# Mutating a nanobody against a barstar domain

The target is a barstar (barnase inhibitor) domain-containing protein from Bacillota.

Target sequence: MEKIRIDLVRLKTEEDALKRFGRLKGMPADYNSELEELHGILQAWDKPLKIEIVIGGNIGPFTKLMEMLENVRTTNNNLLFVVIMYMA

Starting nanobody, numbered sequentially: QVQLQESGGGLVQPGGSLRLSCTASESIPSIRVNGWYRQISGKERELVARISYTGRKTDYSDSVKGRFTITRDNTKNTVYLQMNSLKRGDTAVYYCNAIFIPDEEFEDIWGQGTQVTVSS

Predicted starting complex, target first:
């Protein structure tokens, strides 16, 4: 099973979190466009993929990203989401 | 080093058709999503169409739905864009891309682009 790992522990903004996916080279830095591109890529994924998300104590900055990921989780059953809590 | 090469662009009259091809220089077993994007002069690059690895999931921008069709032939490492009922507003440089996961991160590769000009 292919896997991607997204470490949000020290990030302050959703824009920075999207840049961790942010190998969408040549795309504009506009936050909504990056979120829409990621959504479309994840919806098109038709092989098993594990998405590990590492979070710390503060998830408030990532609300739109997490809502999009929850939508994709329910609409694309090829995706397995694993949330990992960092416990210092 | 894998490269993507677009072909099939050119000059065509309104209402005409073109078929673009995007061929990878070698097989990449980890490619999972391919897309066609275009850059209309003076605008940002925009999605035209996206296709999944199996070819069973496709996505189109509203401006091309019903006129363009994305397909793939994995035996030839090639993705196609059939463009029908072309309009002057479709004039752009068309780029293909491929998305894969080399090391637990998404990465993409892009072609150099091919010019499509719709003019009488």
């Amino acid at each position: 099973m292919e896997k991607i790992r997204i470490d949000l522990v020290r990030l302050k903004t959703e824009e920075d979190a999207l840049k961790r996916f942010g190998r969408l080279k040549g795309m504009p830095a506009d936050y909504n466009s990056e979120l829409e591109e990621l959504h479309g890529i994840l919806q098109a994924w038709d092989k098993p993929l594990k998405i590990e998300i590492v979070i710390g104590g503060n998830i408030g900055p990532f609300t739109k990203l997490m809502e999009m990921l929850e939508n994709v989780r329910t609409t694309n059953n090829n995706l397995l989401f694993v949330v990992i809590m960092y416990m210092a | 080093q894998v490269q993507l090469q677009e072909s099939g662009g050119g000059l065509v009259q309104p209402g005409g058709s073109l078929r673009l091809s995007c061929t990878a220089s070698e097989s990449i077993p980890s490619i999972r999503v391919n897309g066609w994007y275009r850059q209309i002069s003076g605008k940002e690059r925009e999605l035209v169409a996206r296709i999944s690895y199996t070819g069973r999931k496709t996505d189109y921008s509203d401006s091309v739905k019903g006129r363009f069709t994305i397909t793939r032939d994995n035996t030839k490492n090639t993705v196609y864009l059939q463009m029908n009922s072309l309009k002057r507003g479709d004039t752009a440089v068309y780029y293909c891309n491929a998305i894969f996961i080399p090391d637990e991160e998404f990465e993409d590769i892009w072609g150099q682009g091919t010019q499509v000009t719709v003019s009488s």

All structures and changes in binding are computational predictions, with no laboratory measurement behind them.

## 1. K57Y + F106W

The nanobody's K57 (CDR2) hydrogen-bonds to target Q43 and N76, while F106 (CDR3) nestles among target I4, F21, L38, L42 and W45. Predicted affinity is lower, so the starting design stays. The nanobody docks differently, with Y57 near target P28 and W106 against target G22, R23 and K25. Either larger ring might disfavor the original fit.

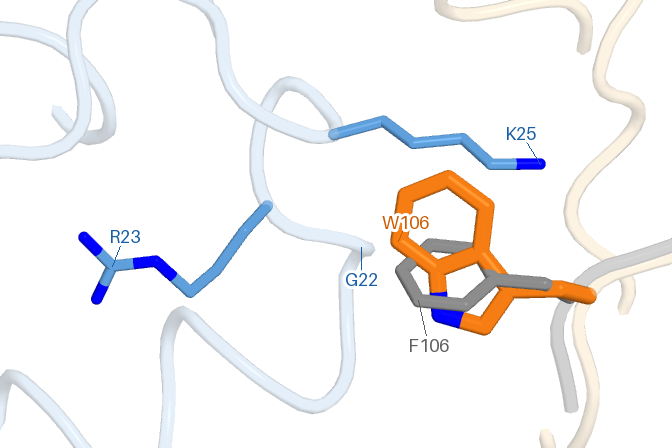
F106W beside target G22, R23 and K25, with the old binder overlaid on the new pose (old side chain gray, new orange, target blue). These views use one predicted model apiece and draw its polar contacts as dashes; a bond that most other predictions lack is treated as absent in the text.

## 2. I101P + E104Y + E107D

In CDR3, I101 touches target I4 and W45, E104 pairs with the charge of target K3 and the backbone of R5, and E107 has no stable partner. This mutant is expected to be a much weaker binder and is dropped. No reliable pose emerges. Proline may constrain the loop, but the three effects cannot be separated here.

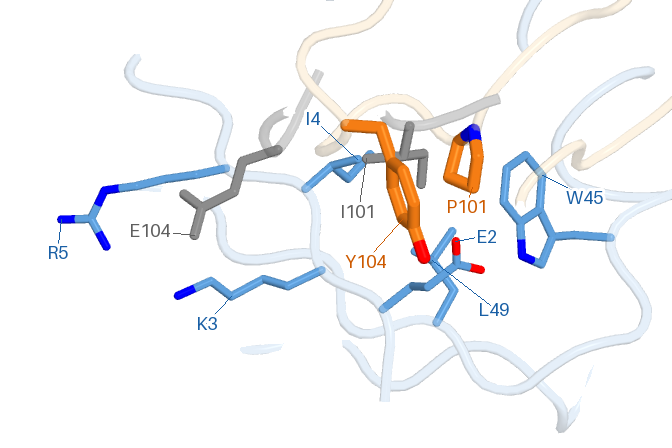
E104Y and I101P on the earlier pose, with target K3, I4, R5 and W45.

## 3. K57Y + E104D

These mutations replace K57's bonding amine, near target Q43 and N76, and shorten the acid that reaches target K3. The predicted effect is strongly negative, and neither is kept. The placement is uncertain, though K57Y now features in two setbacks, hinting that a ring substitutes poorly for a flexible cation.

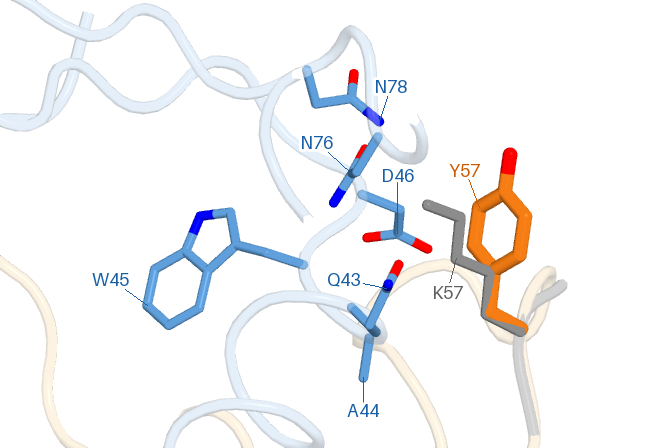
K57Y on the earlier pose, with target Q43, D46 and N76.

## 4. S52R

S52, in CDR2, hydrogen-bonds to target D46. With arginine there, predicted affinity is far lower, so serine stays. No dependable complex forms in the model. Although its charge complements aspartate, arginine is probably too long for such a close contact.

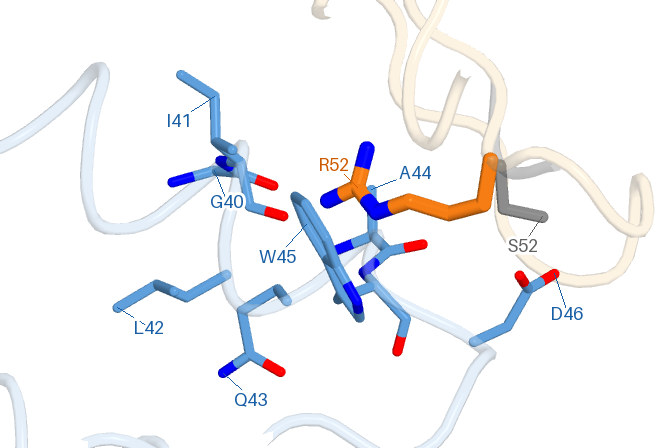
S52R on the earlier pose, with target A44, W45 and D46.

## 5. R32W + R50Y

R32 (CDR1) forms a salt bridge with target E2, and R50 (CDR2) forms one with target E37. The double mutant is expected to be a far weaker binder and is discarded. Its pose is unresolved, plausibly because neither aromatic residue can replace a charge pair.

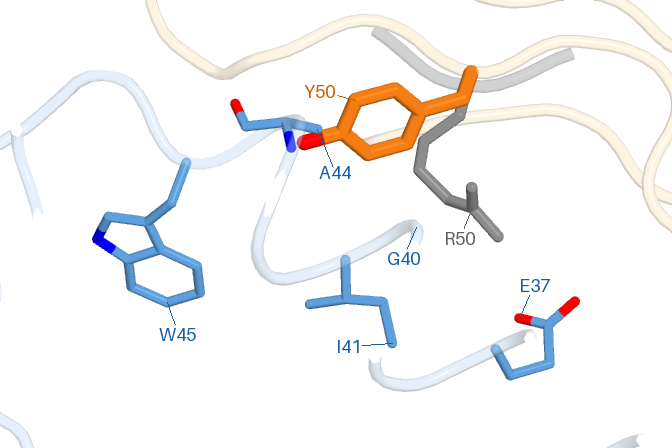
R50Y on the earlier pose, with target E37, G40, I41 and A44.

## 6. R32D + I101W

Both original residues lie against target W45, with R32 also reaching E2 and I101 reaching I4. The predicted effect is heavily negative, leaving the starting design in place. Without a trustworthy pose, possible causes include repulsion between D32 and target E2, and crowding by the new tryptophan.

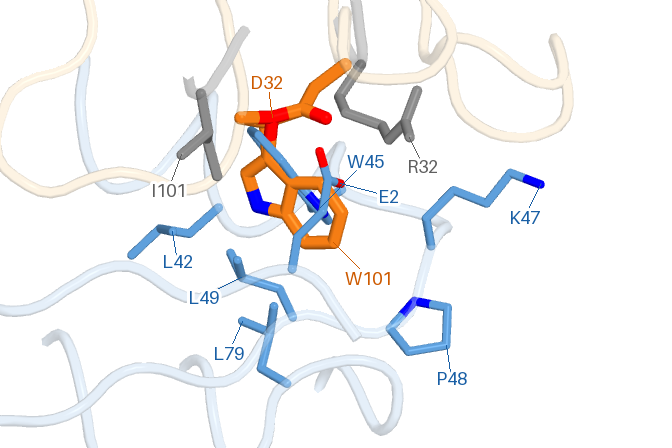
I101W and R32D on the earlier pose, with target E2, W45 and K47.

## 7. R32L

Here R32, which contacts target E2, W45 and K47, changes alone. Predicted affinity is much lower, and the mutation is rejected. The model finds no convincing placement. Leucine offers hydrophobic surface but no charge, so the salt bridge, absent from all three replacements, probably matters.

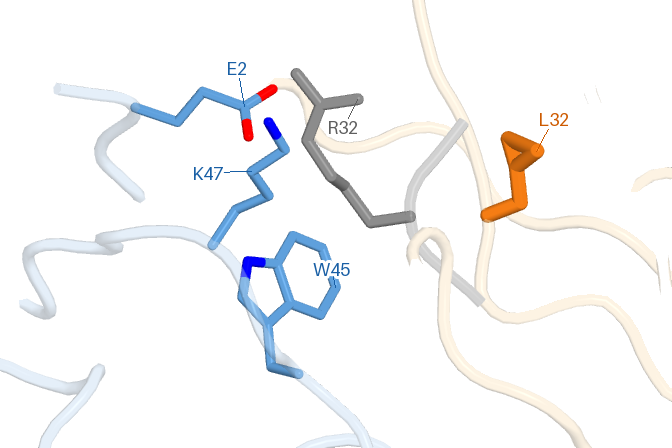
R32L on the earlier pose, with target E2, W45 and K47.

## 8. Y53S

Y53, in CDR2, rests on target K47 and makes a backbone hydrogen bond to target D46. The mutant is expected to be a stronger binder and becomes the best design so far. S53 only grazes those residues, and the nanobody's T54 loses its backbone bond to D46. The ring seems dispensable, but the contacts do not explain the gain.

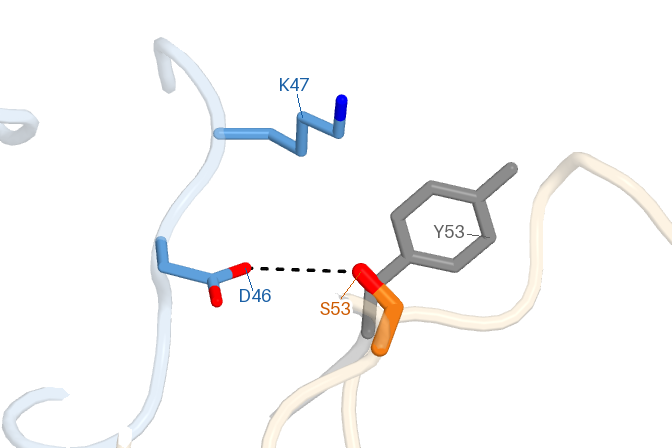
Y53S with target D46 and K47.

## 9. E104Y + E107D

E104 has a salt bridge to target K3 and a backbone bond to R5, while E107 lacks a lasting contact. Predicted affinity is higher, and both mutations are carried forward. Y104 lies against K3 and keeps the backbone bond, and D107 forms a salt bridge with target K25. The nanobody's F106 gains a backbone bond to target F21, though W110 loses its bond to K25. CDR3 may be better seated overall, but neither mutation can be credited alone.

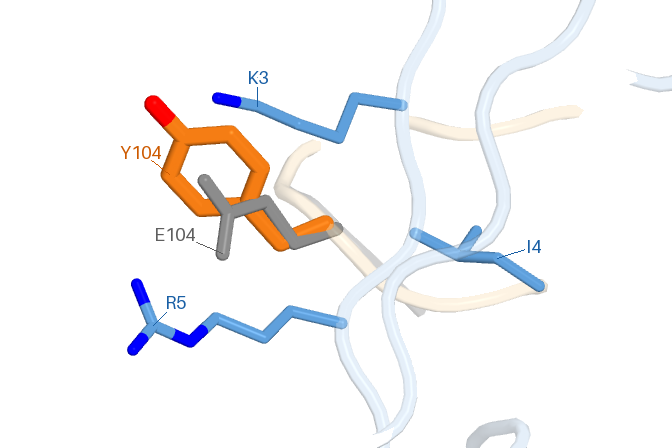
E104Y with target K3, I4 and R5.

## 10. S52M + R56K

S52 hydrogen-bonds to target D46, which R56, also in CDR2, merely brushes. Relative to mutant 9, the predicted effect is sharply negative, so both are dropped. M52 touches target A44 and D46 without that bond, and K56 remains peripheral. The nanobody's V33 and R50 lose contact with A44, suggesting again that a long side chain at 52 intrudes.

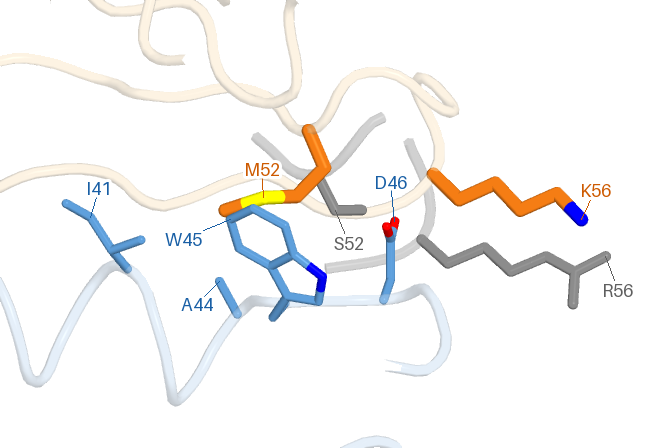
S52M and R56K with target A44, W45 and D46.

## 11. I101P

In the best design so far, I101 contacts target I4, W45 and L49. The mutant is expected to be a much weaker binder and is set aside. No reliable pose results. Proline may sacrifice packing or distort this version of CDR3, which could also account for mutant 2.

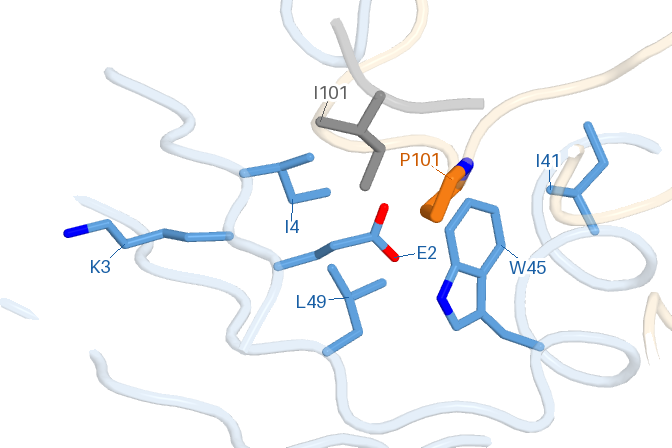
I101P on the earlier pose, with target I4, W45 and L49.

## 12. S30F + Y104D + D107A

S30 (CDR1) skims target E2, Y104 contacts target K3 and R5, and D107 pairs with target K25. Predicted affinity is far lower, and mutant 9 stands. F30 and A107 find no steady partners, D104 hardly reaches the target's strand, and CDR2 loses hydrogen bonds to target Q43 and D46. Loosening both CDR3 attachments is a plausible cause.

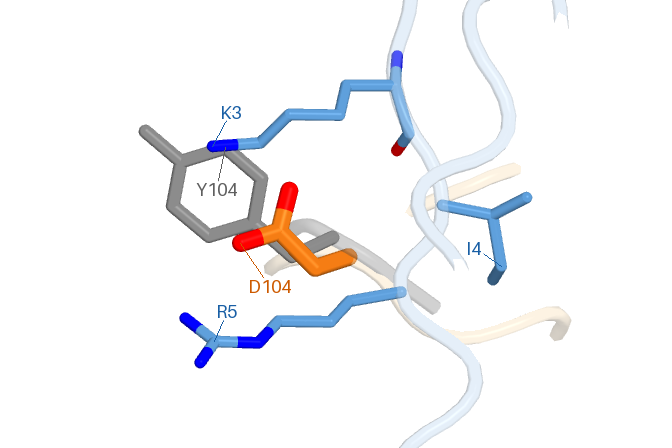
Y104D with target K3, I4 and R5.

## 13. G55Y

G55 sits in CDR2, just within reach of target D46. The predicted effect of tyrosine is strongly negative, so glycine remains. The pose is uncertain; the loop may need glycine's backbone freedom or lack room for a ring.

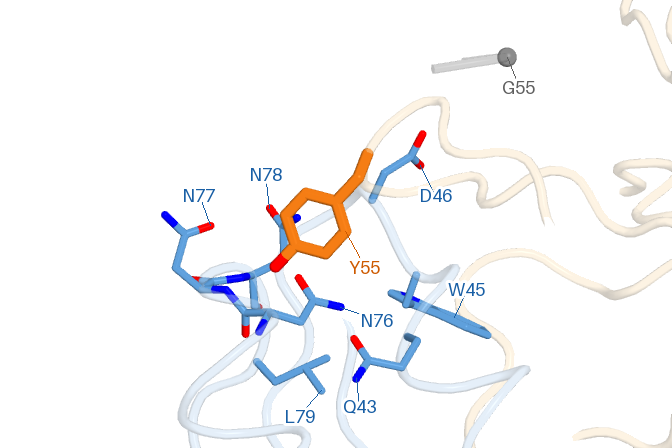
G55Y on the earlier pose, with target Q43, D46 and N76.

## 14. K57R + I101P + P102R

K57 bonds to target Q43 and N76, I101 touches target I4, W45 and L49, and P102 (CDR3) has no regular contact. This mutant is expected to be a much stronger binder and becomes the best design so far. R57 preserves lysine's contacts, P101 lies against target E2 and W45, and R102 has no steady partner. The nanobody's Y37, R45 and I99 gain contacts with target M27, P28 and L24, respectively.

Since I101P alone was unfavorable, context evidently matters. Moving the proline, rather than having two in succession, may suit the loop, though K57R could also contribute.

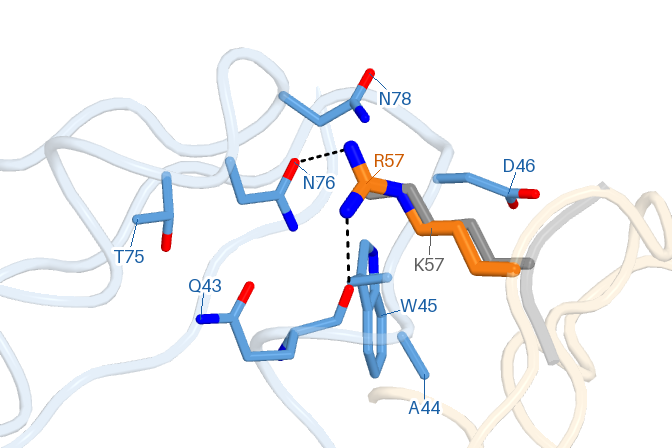
K57R with target Q43, A44, D46 and N76.

## 15. R50K + F106M

R50 pairs with target E37, and F106 sits among target I4, L38, I41, L42 and W45. Against mutant 14, predicted affinity is much lower, and neither mutation is retained. No credible pose appears. Charge and hydrophobicity are conserved, so arginine's reach, phenylalanine's shape or both may matter.

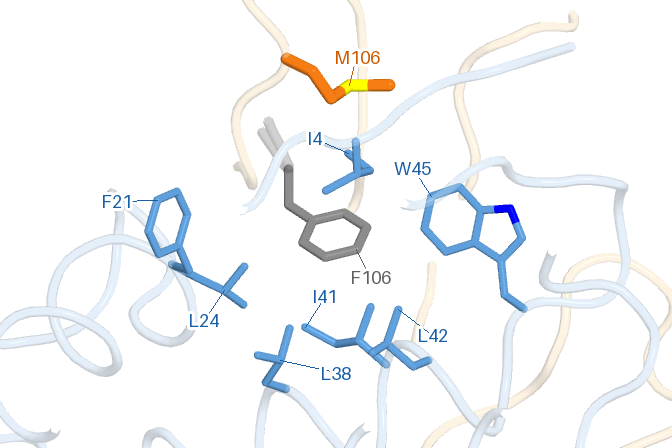
F106M on the earlier pose, with target I4, L38, L42 and W45.

## 16. R50D + S52T + E105A

R50, S52 and E105 (CDR3) make polar contacts with target E37, D46 and R20, respectively. The predicted effect is severely negative, so the mutant is discarded. Its placement is unresolved. D50 could repel E37 and alanine cannot form a salt bridge, so threonine's own effect is unknown.

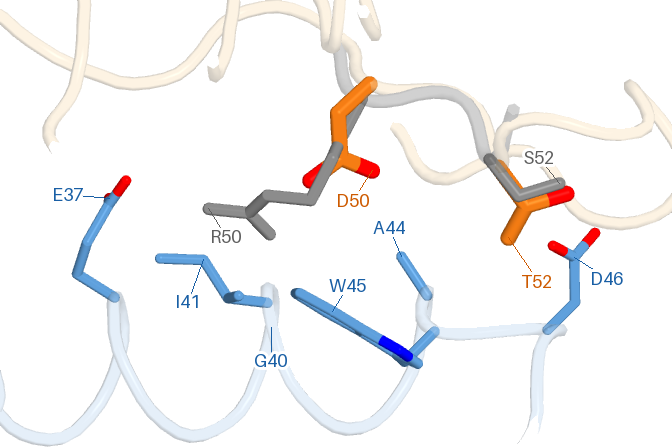
R50D and S52T on the earlier pose, with target E37, A44 and D46.

## What the predictions favor

The best design overall is mutant 14, carrying Y53S + K57R + I101P + P102R + E104Y + E107D. Its interface is modelled with confidence, and its predicted affinity is far higher than the starting design's.

Final sequence: QVQLQESGGGLVQPGGSLRLSCTASESIPSIRVNGWYRQISGKERELVARISSTGRRTDYSDSVKGRFTITRDNTKNTVYLQMNSLKRGDTAVYYCNAIFPRDYEFDDIWGQGTQVTVSS

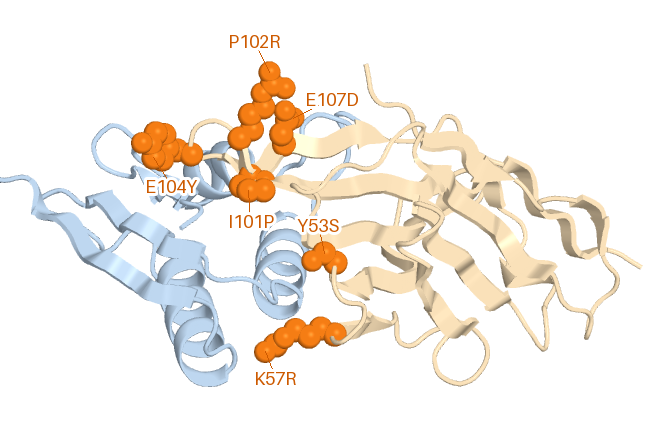
The final complex, with the target pale blue, the nanobody pale orange and mutated side chains as orange spheres.

The predictions favor phenylalanine at nanobody position 106, in the target's hydrophobic patch around I4, L38, L42 and W45, and arginines at 32 and 50, facing target E2 and E37. CDR2 does best with small residues at 52, 53 and 55 around target D46, and a long cation at 57 reaching target Q43 and N76. In CDR3, the favored combination has tyrosine at 104 along the target's K3–R5 strand and acids at 105 and 107 facing target R20 and K25.

The predictions argue against removing the charge at 32, adding bulk at 52 or 55, and introducing proline at 101 on its own. Tyrosine at 57, aspartate at 104 and replacements at 50 or 106 also fare poorly, although each was tested only alongside other mutations.